Mutations in a nanobody against a RelE/ParE family toxin

The target is a type II toxin-antitoxin system RelE/ParE family toxin from the Parcubacteria group.

Target sequence: MYTIKIHQAVKKTLLKYPIQVRRDFEKVVEAFRQNPFTPYIKIKKLEKPLIGYRYKMHPYRIAYTVNTETKTVYIYDFFHRGRGYR

Starting nanobody, numbered sequentially along the chain: QVQLVETGGGLVQAGGSLRLSCAASGNIDYINTMGWFRQAPGKQRELVAAINIINNTDYADSVKGRFTISRDNTKGSVYLQMNSLKPEDTAVYYCAAREGLLSRGGRTYWGRGTQVTVSS

The predicted pose of the binder on its target:
Amino acid sequence: MYTIKIHQAVKKTLLKYPIQVRRDFEKVVEAFRQNPFTPYIKIKKLEKPLIGYRYKMHPYRIAYTVNTETKTVYIYDFFHRGRGYR
Amino acid sequence: QVQLVETGGGLVQAGGSLRLSCAASGNIDYINTMGWFRQAPGKQRELVAAINIINNTDYADSVKGRFTISRDNTKGSVYLQMNSLKPEDTAVYYCAAREGLLSRGGRTYWGRGTQVTVSS
């Protein structure tokens, strides 16, 4: 199983959203413990030089990186797709 | 702001080695990934190697097995060990630092570059 590390800024961001968003995020975290690469349709690679992925938890996105040797997932951003830039 | 300073470039014969260093200073708390890009005359800047906060690495195919990127966990420093150098590696090498805040467009910071010249 993967160890999940979450940047403090993500934890702070989650407190700003309704509790159902946090519950949905926790479901994704539990899925990542088993396999952080599925389902393929929700995941895109980040652009270079970043090394990692973006998970679509509609309408939100989760940015993370994975070390398969250490079995570690590091979640470093969480944001609403349409609200962060308007 | 983040400032990046490269050192270690120079002239070396083919088959030789160089070690590049990059020191980051300023507000580095949001830097997720550091790495090296290079640009030869008449060519586009290309990624050479990158390393992120959990030590995942990415290398250009042309340097795999010859170059090794590393970082200092306690400092904002990144290093590129360049072995078995070829004339084709001749370029200006730029240190880059990329923020992980994708929600706000995350910035990439660039150093001024250091010349690496490999003679045959």

Every structure and every binding outcome described here is calculated, not measured.

Problem: Trial 1 puts N56R and D58E, both in CDR2, into the starting design, which is the first incumbent. Would you kindly tell me whether the N56R, D58E variant is a gain or a loss for binding, in your view?

Solution: Seemingly a loss, and a large one, by prediction. In the incumbent, the binder's N56 hydrogen-bonds to the target's T65 and, through its side chain, to the backbone of V66, while D58 packs on I51. With both mutations the model settles on no docked arrangement it trusts, so no new contacts can be read. A likely reason is that long, charged arginine is a poor stand-in for small, polar asparagine, though the pair leaves the blame unassigned. The starting design remains the incumbent.

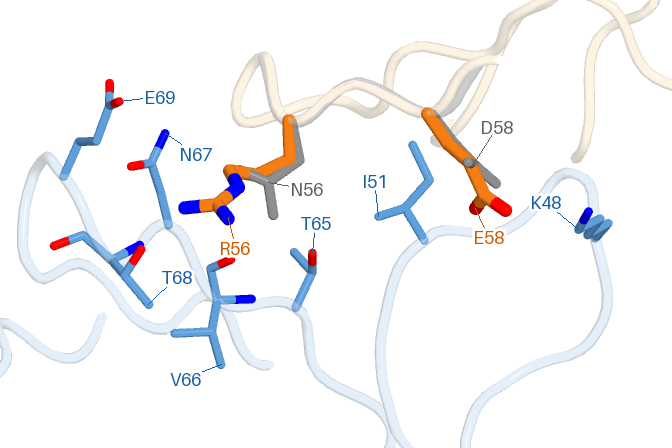
N56R and D58E laid onto the earlier design's pose, near target residues K48, I51, T65, V66 and N67; old side chains are gray, new ones orange and the target's residues blue. Each close-up shows one of several predicted models, with close polar atoms joined by dashes; the text goes by what most predictions agree on, which may be fewer bonds.

Problem: Trial 2 makes one mutation in CDR3, S103I. Evaluate how it affects this binder compared with the incumbent.

Solution: It probably underperforms the incumbent, according to the model. S103 gives a backbone hydrogen bond to the target's D77 and packs on F79. I103 has neither contact and rests on A9 instead. The larger, greasy side chain probably does not suit the place serine occupies, and here no second mutation clouds the reading. The incumbent stands.

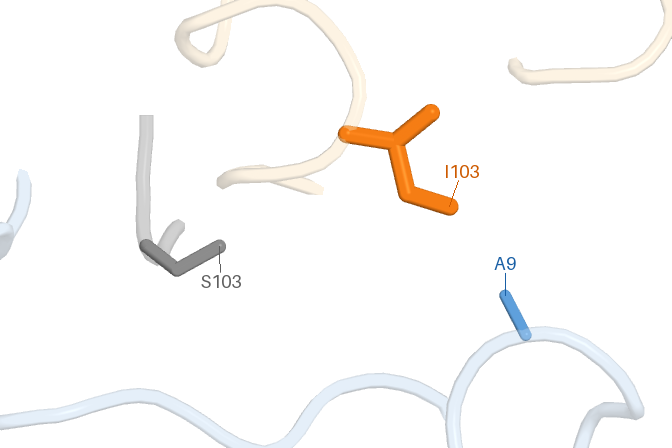
S103I near target residue A9, with the old binder laid onto the new pose.

Problem: Trial 3 combines T57Y and D58E, neighbors in CDR2. What happens to binding if we go with them?

Solution: Binding is predicted to get weaker. T57 only grazes the target's I51, and the much larger Y57 does no more. D58 packs on I51; E58 keeps that contact and adds a salt bridge with K48, opposite charges meeting as one would hope. The contacts therefore do not explain the loss, and the two mutations cannot be separated. The starting design stays in place.

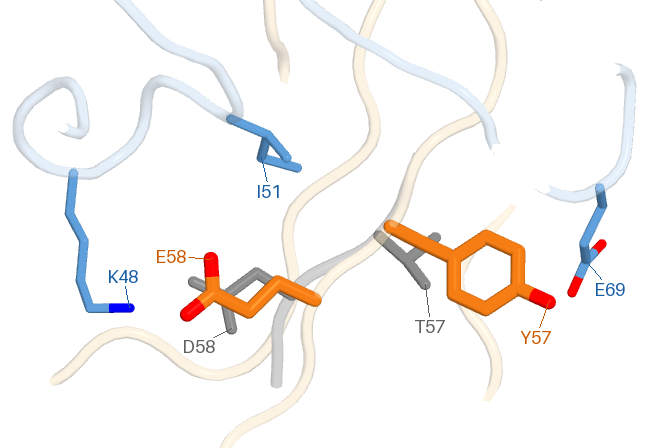
T57Y and D58E near target residues K48, I51 and E69.

Problem: Trial 4 pairs N56F in CDR2 with G100L in CDR3. Does this pair reduce binding to the target?

Solution: Yes, it is predicted to reduce it, and by a wide margin. N56 starts with its hydrogen bonds to the target's T65 and the backbone of V66, and G100 lies lightly against Y76 and D77. The variant yields no reliable docked model. Phenylalanine's side chain cannot hydrogen-bond as asparagine's does, which may be part of the trouble, but G100L could contribute too. The incumbent is unchanged.

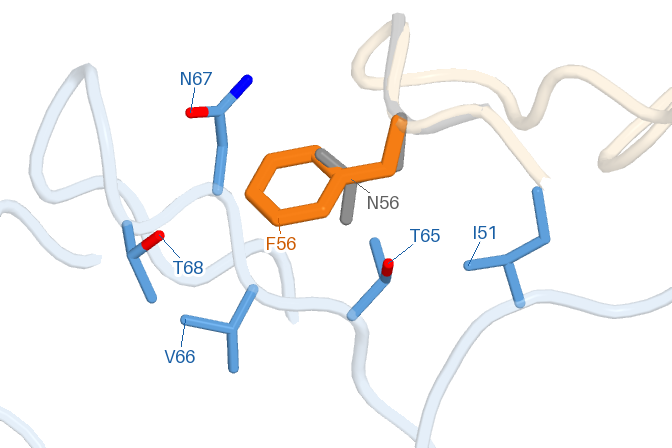
N56F laid onto the earlier design's pose, near target residues I51, T65, V66, N67 and T68.

Problem: Trial 5 changes two CDR3 positions, G100Q and S103G. Say what they do to the interaction with the target.

Solution: They are expected to loosen the interaction. Q100 gains packing on the target's Y76 and D77, where G100 made only light contact. G103, however, loses S103's backbone hydrogen bond to D77 and its packing on F79, keeping just a faint touch on both. In CDR1, N32 also lets go of L50 and T33 of P49. The new packing probably does not repay those losses. The starting design is kept.

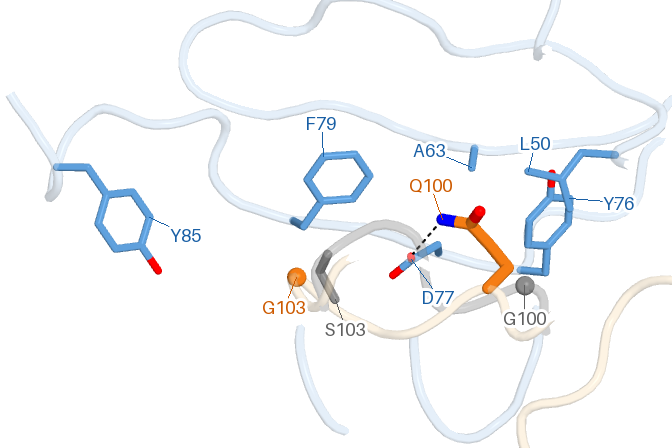
G100Q and S103G near target residues L50, Y76, D77 and F79.

Problem: Trial 6 brings L102I and R104D, both in CDR3. Do they strengthen the binding of the binder to the target?

Solution: No, binding is predicted to get weaker. L102 holds D77 through a backbone hydrogen bond and packs on F79; I102 merely brushes F79 and Y85. R104 has no steady contact, whereas D104 hydrogen-bonds to the backbone of G82 and packs on R83. The whole pose moves, and N52 in CDR2 loses its hydrogen bonds to T65 and the backbone of I51. The new contacts at D104 apparently cost more elsewhere than they bring. The incumbent holds its place.

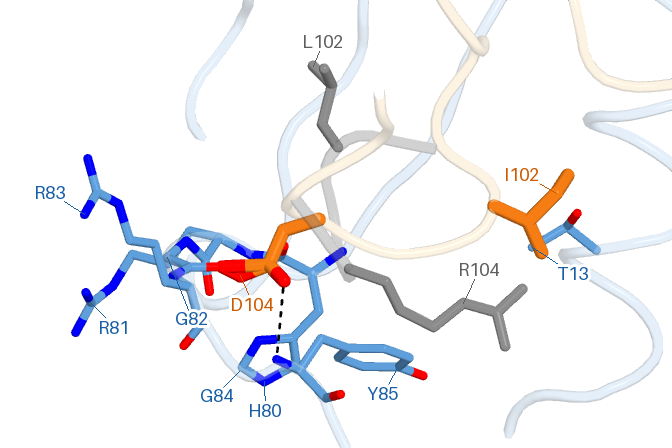
L102I and R104D near target residues H80, G82, R83 and Y85, with the old binder laid onto the new pose.

Problem: Trial 7 joins I53L in CDR2 to E99P in CDR3. Would you kindly tell me whether this variant is a gain or a loss for binding, in your view?

Solution: Seemingly a loss, on the model's reckoning. L53 packs on the target's Y74 just as I53 does, and E99 gives up only a slight touch on L50. The damage shows elsewhere: the pose shifts, N52 loses its hydrogen bonds to T65 and the backbone of I51, and N32 leaves L50. L101 gains a backbone hydrogen bond to D77. Proline's rigidity may disturb the loop, but I53L is not cleared either. No change to the incumbent.

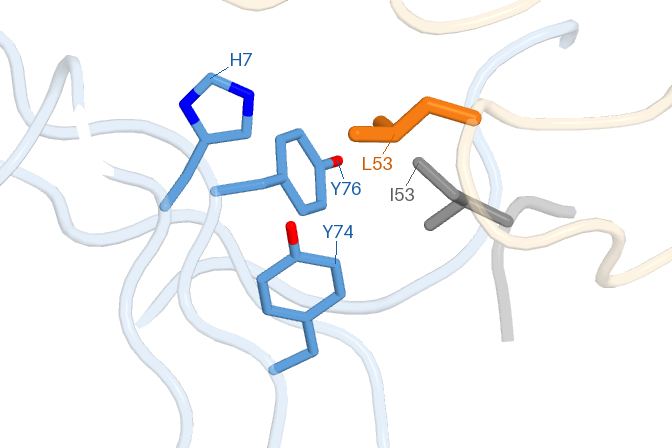
I53L near target residues H7, Y74 and Y76.

Problem: Trial 8 introduces S103Q and G105Y, both in CDR3. Evaluate how they affect this binder compared with the incumbent.

Solution: The variant probably underperforms the incumbent, again by prediction. S103's backbone hydrogen bond to D77 disappears, and Q103 only skims F79. Y105 makes faint contact with G84, as G105 did with Y85. The pose shifts, L102 loses its packing on F79, and N52 drops its hydrogen bonds to T65 and the backbone of I51. Large tyrosine in place of glycine may force the shift, but the pair does not show which mutation is responsible. The starting design is retained.

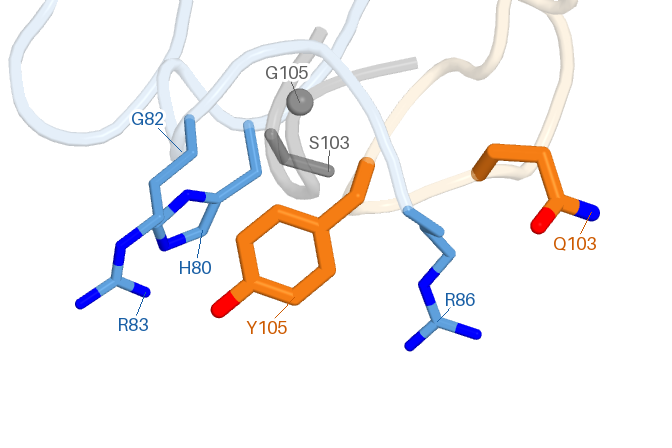
S103Q and G105Y near target residues H80, G82, R83 and R86, with the old binder laid onto the new pose.

Problem: Trial 9 sets T33I in CDR1 beside N52F in CDR2. What happens to binding if we go with both?

Solution: Binding is predicted to get much weaker. T33 packs on the target's P49 and L50, and N52 hydrogen-bonds to T65 and to the backbone of I51. With both replaced, the model finds no binding arrangement it can stand behind. Bulky, nonpolar phenylalanine cannot replace asparagine's side-chain hydrogen bonds, a plausible reason, though T33I came along with it. The incumbent is untouched.

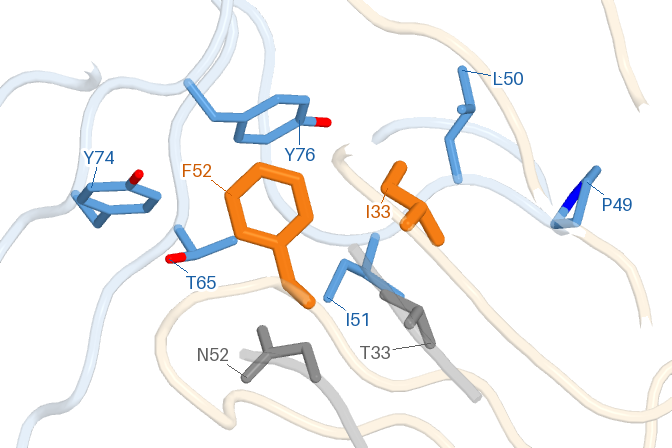
T33I and N52F near target residues P49, L50, I51, T65 and Y76.

Problem: Trial 10 takes I54T and N56R, both in CDR2. Does this pair reduce binding to the target?

Solution: Yes, it is predicted to reduce it severely. I54 packs on the target's T65, V66, N67 and Y74 and adds a backbone hydrogen bond to N67, next to N56's hydrogen bonds to T65 and the backbone of V66. The variant's docking cannot be predicted with confidence. Threonine is smaller and more polar than isoleucine, so it probably fills that patch less well, while arginine disturbs its neighbor. Their shares cannot be told apart. The starting design is still the incumbent.

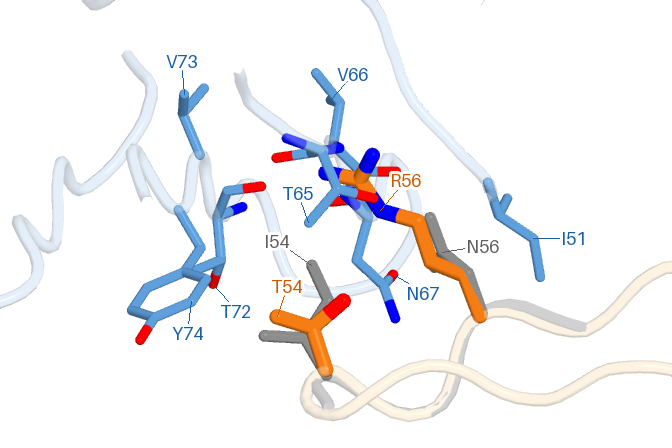
I54T and N56R laid onto the earlier design's pose, near target residues I51, T65, V66, N67 and Y74.

Problem: Trial 11 makes D29F and N32I, both in CDR1. Say what they do to the interaction with the target.

Solution: They are predicted to tighten the interaction. D29 has no steady contact, while F29 packs on the target's H7, Q8 and A9 and forms a backbone hydrogen bond to H7. N32 packs on L50 and Y76; I32 keeps Y76. The large aromatic ring of F29 likely supplies new contact area, though N32I arrived with it and may share the credit. Both mutations are carried forward, and this variant becomes the incumbent.

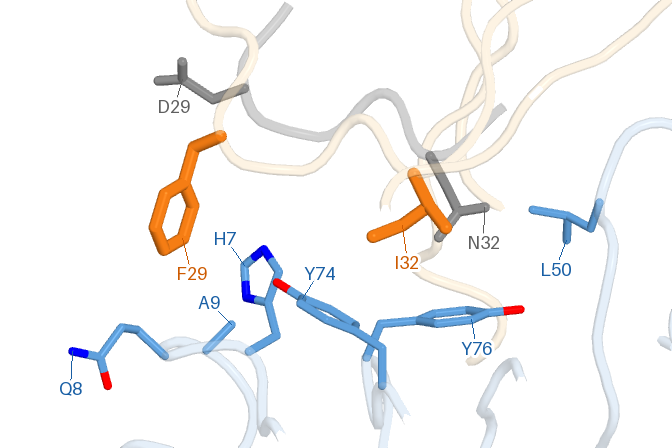
D29F and N32I near target residues H7, Q8, A9, L50 and Y76.

Problem: Trial 12 adds a single CDR2 mutation, N52D, to the new incumbent. Does it strengthen the binding of the binder to the target?

Solution: Yes, it is predicted to strengthen binding. D52 keeps the hydrogen bond to the target's T65 and packs on it, but gives up N52's hydrogen bond to the backbone of I51 and its packing there. The contacts alone do not account for the gain, since one hydrogen bond is lost. The mutation stands alone, so the predicted benefit does belong to N52D. It is carried forward into the incumbent.

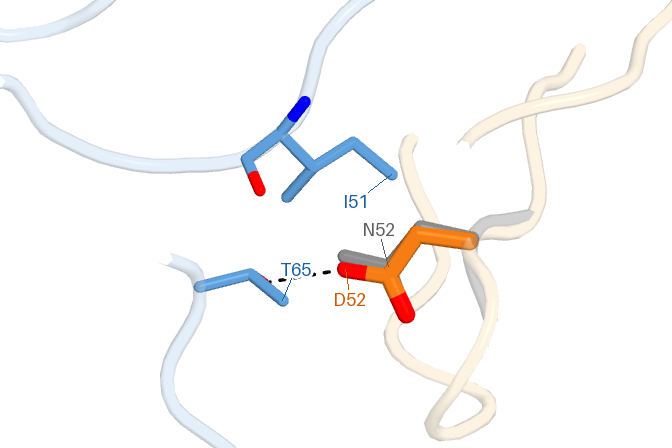
N52D near target residues I51 and T65.

Problem: Trial 13 tests T33V in CDR1 with L101H in CDR3. Would you kindly tell me whether this variant is a gain or a loss for binding, in your view?

Solution: Seemingly neither; the model calls it a wash. V33 packs on the target's P49 and L50 as T33 does, probably because the two side chains are similar in size. H101 touches D77 as lightly as L101 did. I32 loses its packing on L50, with no visible penalty overall. The incumbent stays, with F29, I32 and D52.

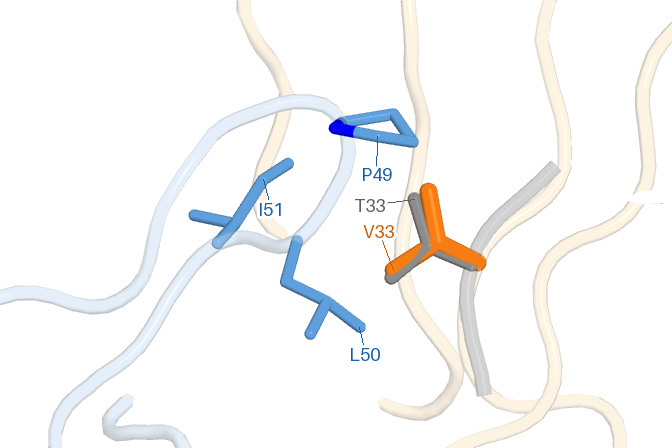
T33V near target residues P49, L50 and I51.

Problem: Trial 14 tries T33V again, now with S103Q in CDR3. Evaluate how the pair affects this binder compared with the incumbent.

Solution: It probably matches the incumbent, as far as the model can tell. V33 again keeps the packing on P49 and L50. Q103 loses S103's backbone hydrogen bond to D77 and firm packing on F79, leaving light touches on D77, F79 and H80. I32 also leaves L50. Why these losses cost nothing overall is not clear from the contacts. The incumbent is not replaced.

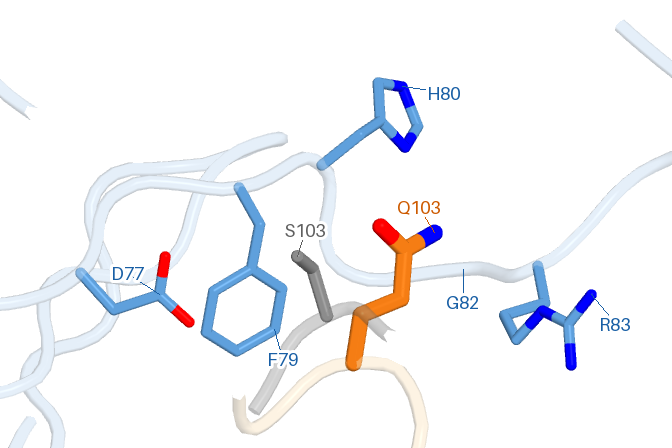
S103Q near target residues D77, F79, H80, G82 and R83.

Problem: Trial 15 pairs Y30F in CDR1 with G105K in CDR3. What happens to binding if we go with them?

Solution: Nothing really; it is predicted to stay roughly unchanged. Y30 packs on the target's A9, and F30 does the same while also reaching H7. Both side chains are aromatic and close in size, which probably explains the even result. Neither G105 nor K105 has a steady contact. The incumbent remains.

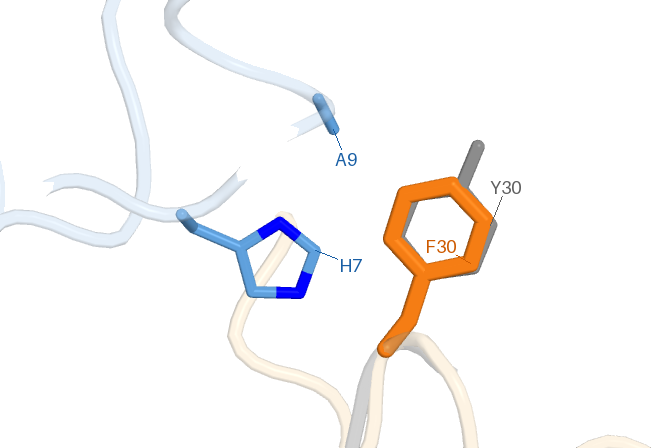
Y30F near target residues H7 and A9.

Problem: Trial 16 combines I32D in CDR1 with G100A in CDR3. Does this pair reduce binding to the target?

Solution: Yes, the predicted reduction is large. I32 packs on the target's L50 and Y76, and G100 lies lightly against Y76 and D77. The variant gives no trustworthy pose. A charged aspartate is likely a poor match for a spot where a greasy side chain meets leucine and tyrosine, though G100A cannot be ruled out as a contributor. The incumbent is kept.

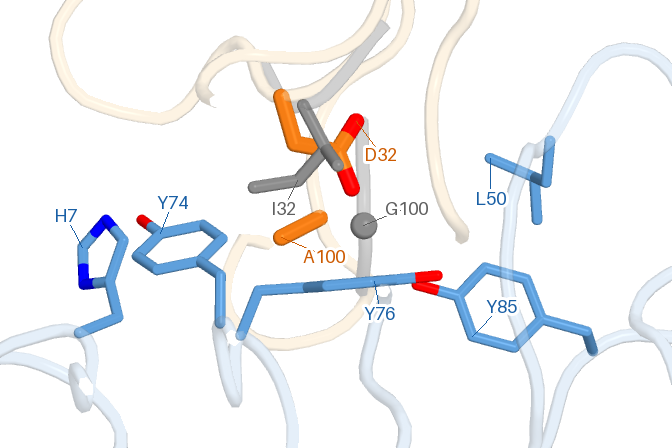
I32D and G100A near target residues L50, Y74, Y76 and Y85.

Problem: Trial 17 places two arginines in CDR3, G100R and S103R. Say what they do to the interaction with the target.

Solution: They are predicted to loosen the interaction. R100 packs on Y76 and D77 and forms a salt bridge with D77. R103, though, loses S103's backbone hydrogen bond to D77 and packing on F79, and sits against the target's R83, where like charges probably repel. D52 gains packing on I51, while L102 loses L46. The salt bridge does not rescue the pair. The incumbent carries on.

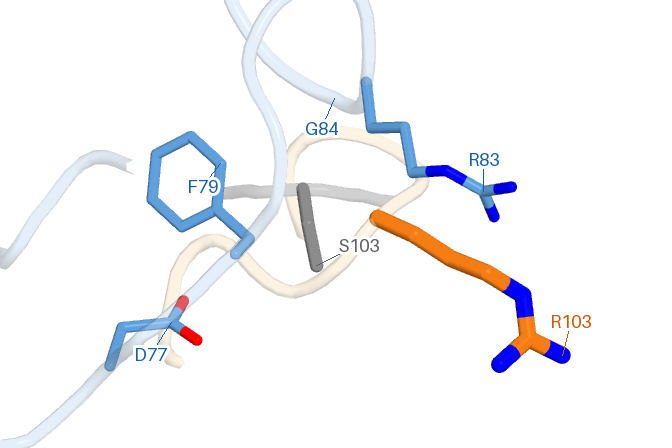
S103R near target residues D77, F79, R83 and G84.

Problem: Trial 18 swaps F29I in CDR1 and I53L in CDR2. Do these mutations strengthen the binding of the binder to the target?

Solution: No, binding is predicted to get weaker. I29 retains the backbone hydrogen bond to the target's H7 but loses F29's packing on H7, Q8 and A9. L53 packs on Y74 as I53 does. The smaller, non-aromatic side chain at 29 is the likelier culprit, though the pairing leaves some doubt. F29 and I53 stay in the incumbent.

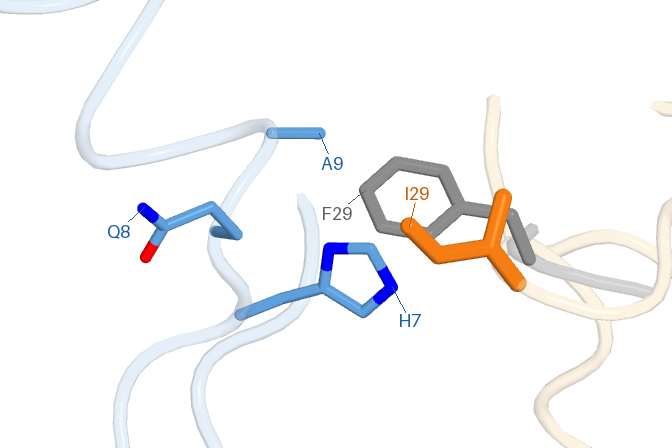
F29I near target residues H7, Q8 and A9.

Problem: Trial 19 joins A50I in CDR2 to S103Q in CDR3. Would you kindly tell me whether this variant is a gain or a loss for binding, in your view?

Solution: Seemingly a gain, by prediction. A50 only grazes the target's P49 and I51, while the larger I50 packs on both. Q103 gives up S103's backbone hydrogen bond to D77, keeps F79, and makes a side-chain hydrogen bond to the backbone of H80. T33 now hydrogen-bonds to the backbone of P49 but leaves L50; F37 loses P49 and D58 loses I51. Added greasy surface at 50 probably helps, but the credit belongs to the pair. Both mutations are carried forward.

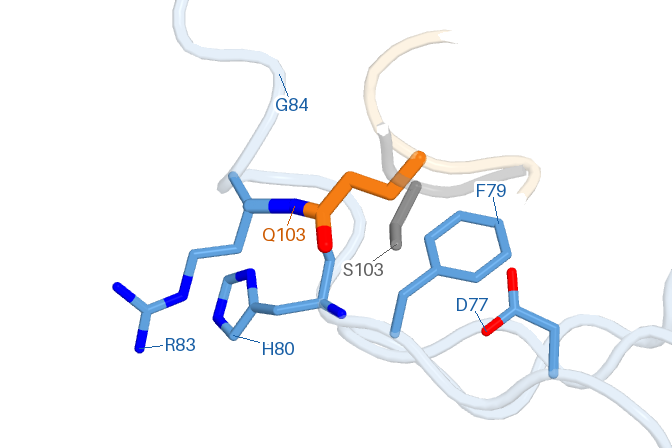
S103Q near target residues D77, F79, H80, R83 and G84.

The last incumbent is the overall best, predicted to bind far better than the starting design. It carries D29F, N32I, A50I, N52D and S103Q.

Final design: QVQLVETGGGLVQAGGSLRLSCAASGNIFYIITMGWFRQAPGKQRELVAIIDIINNTDYADSVKGRFTISRDNTKGSVYLQMNSLKPEDTAVYYCAAREGLLQRGGRTYWGRGTQVTVSS

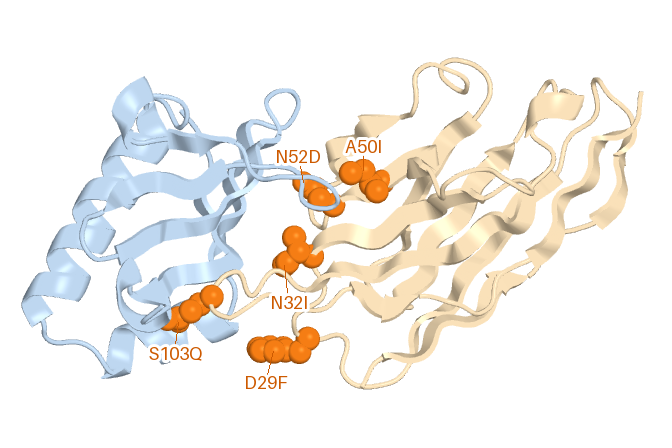
The whole final complex, with the target pale blue, the binder pale orange, and the side chains that differ from the start shown as orange spheres.

What does this target want from a binder? In CDR1, the predictions favor a large aromatic at 29 against H7, Q8 and A9, an aromatic at 30 against A9, and a greasy residue at 32 against L50 and Y76. Position 33 tolerates threonine or valine beside P49. A charge at 32 is best avoided, though the one tested came with a second mutation.

In CDR2, they favor isoleucine at 50 against P49 and I51, and at 54 across T65, V66, N67 and Y74. Position 52 wants a small polar side chain that reaches T65, with aspartate preferred to asparagine in a direct test. Asparagine at 56 bonds to T65 and the backbone of V66; arginine and phenylalanine there appeared only in variants that failed badly, always with company. Aspartate at 58 pairs with K48 in the final model, and glutamate brought no gain in either pair that held it.

In CDR3, leucine at 102 anchors on F79 and D77. Glycine at 100 is the safe choice, since every variant that replaced it did worse, though never alone. Position 103 depends on its surroundings: glutamine lost with G105Y, held level with T33V and gained with A50I, while isoleucine lost on its own. Near R83, another positive charge looks unwise. The broader lesson is that a new contact counts only if the rest of the interface stays in place.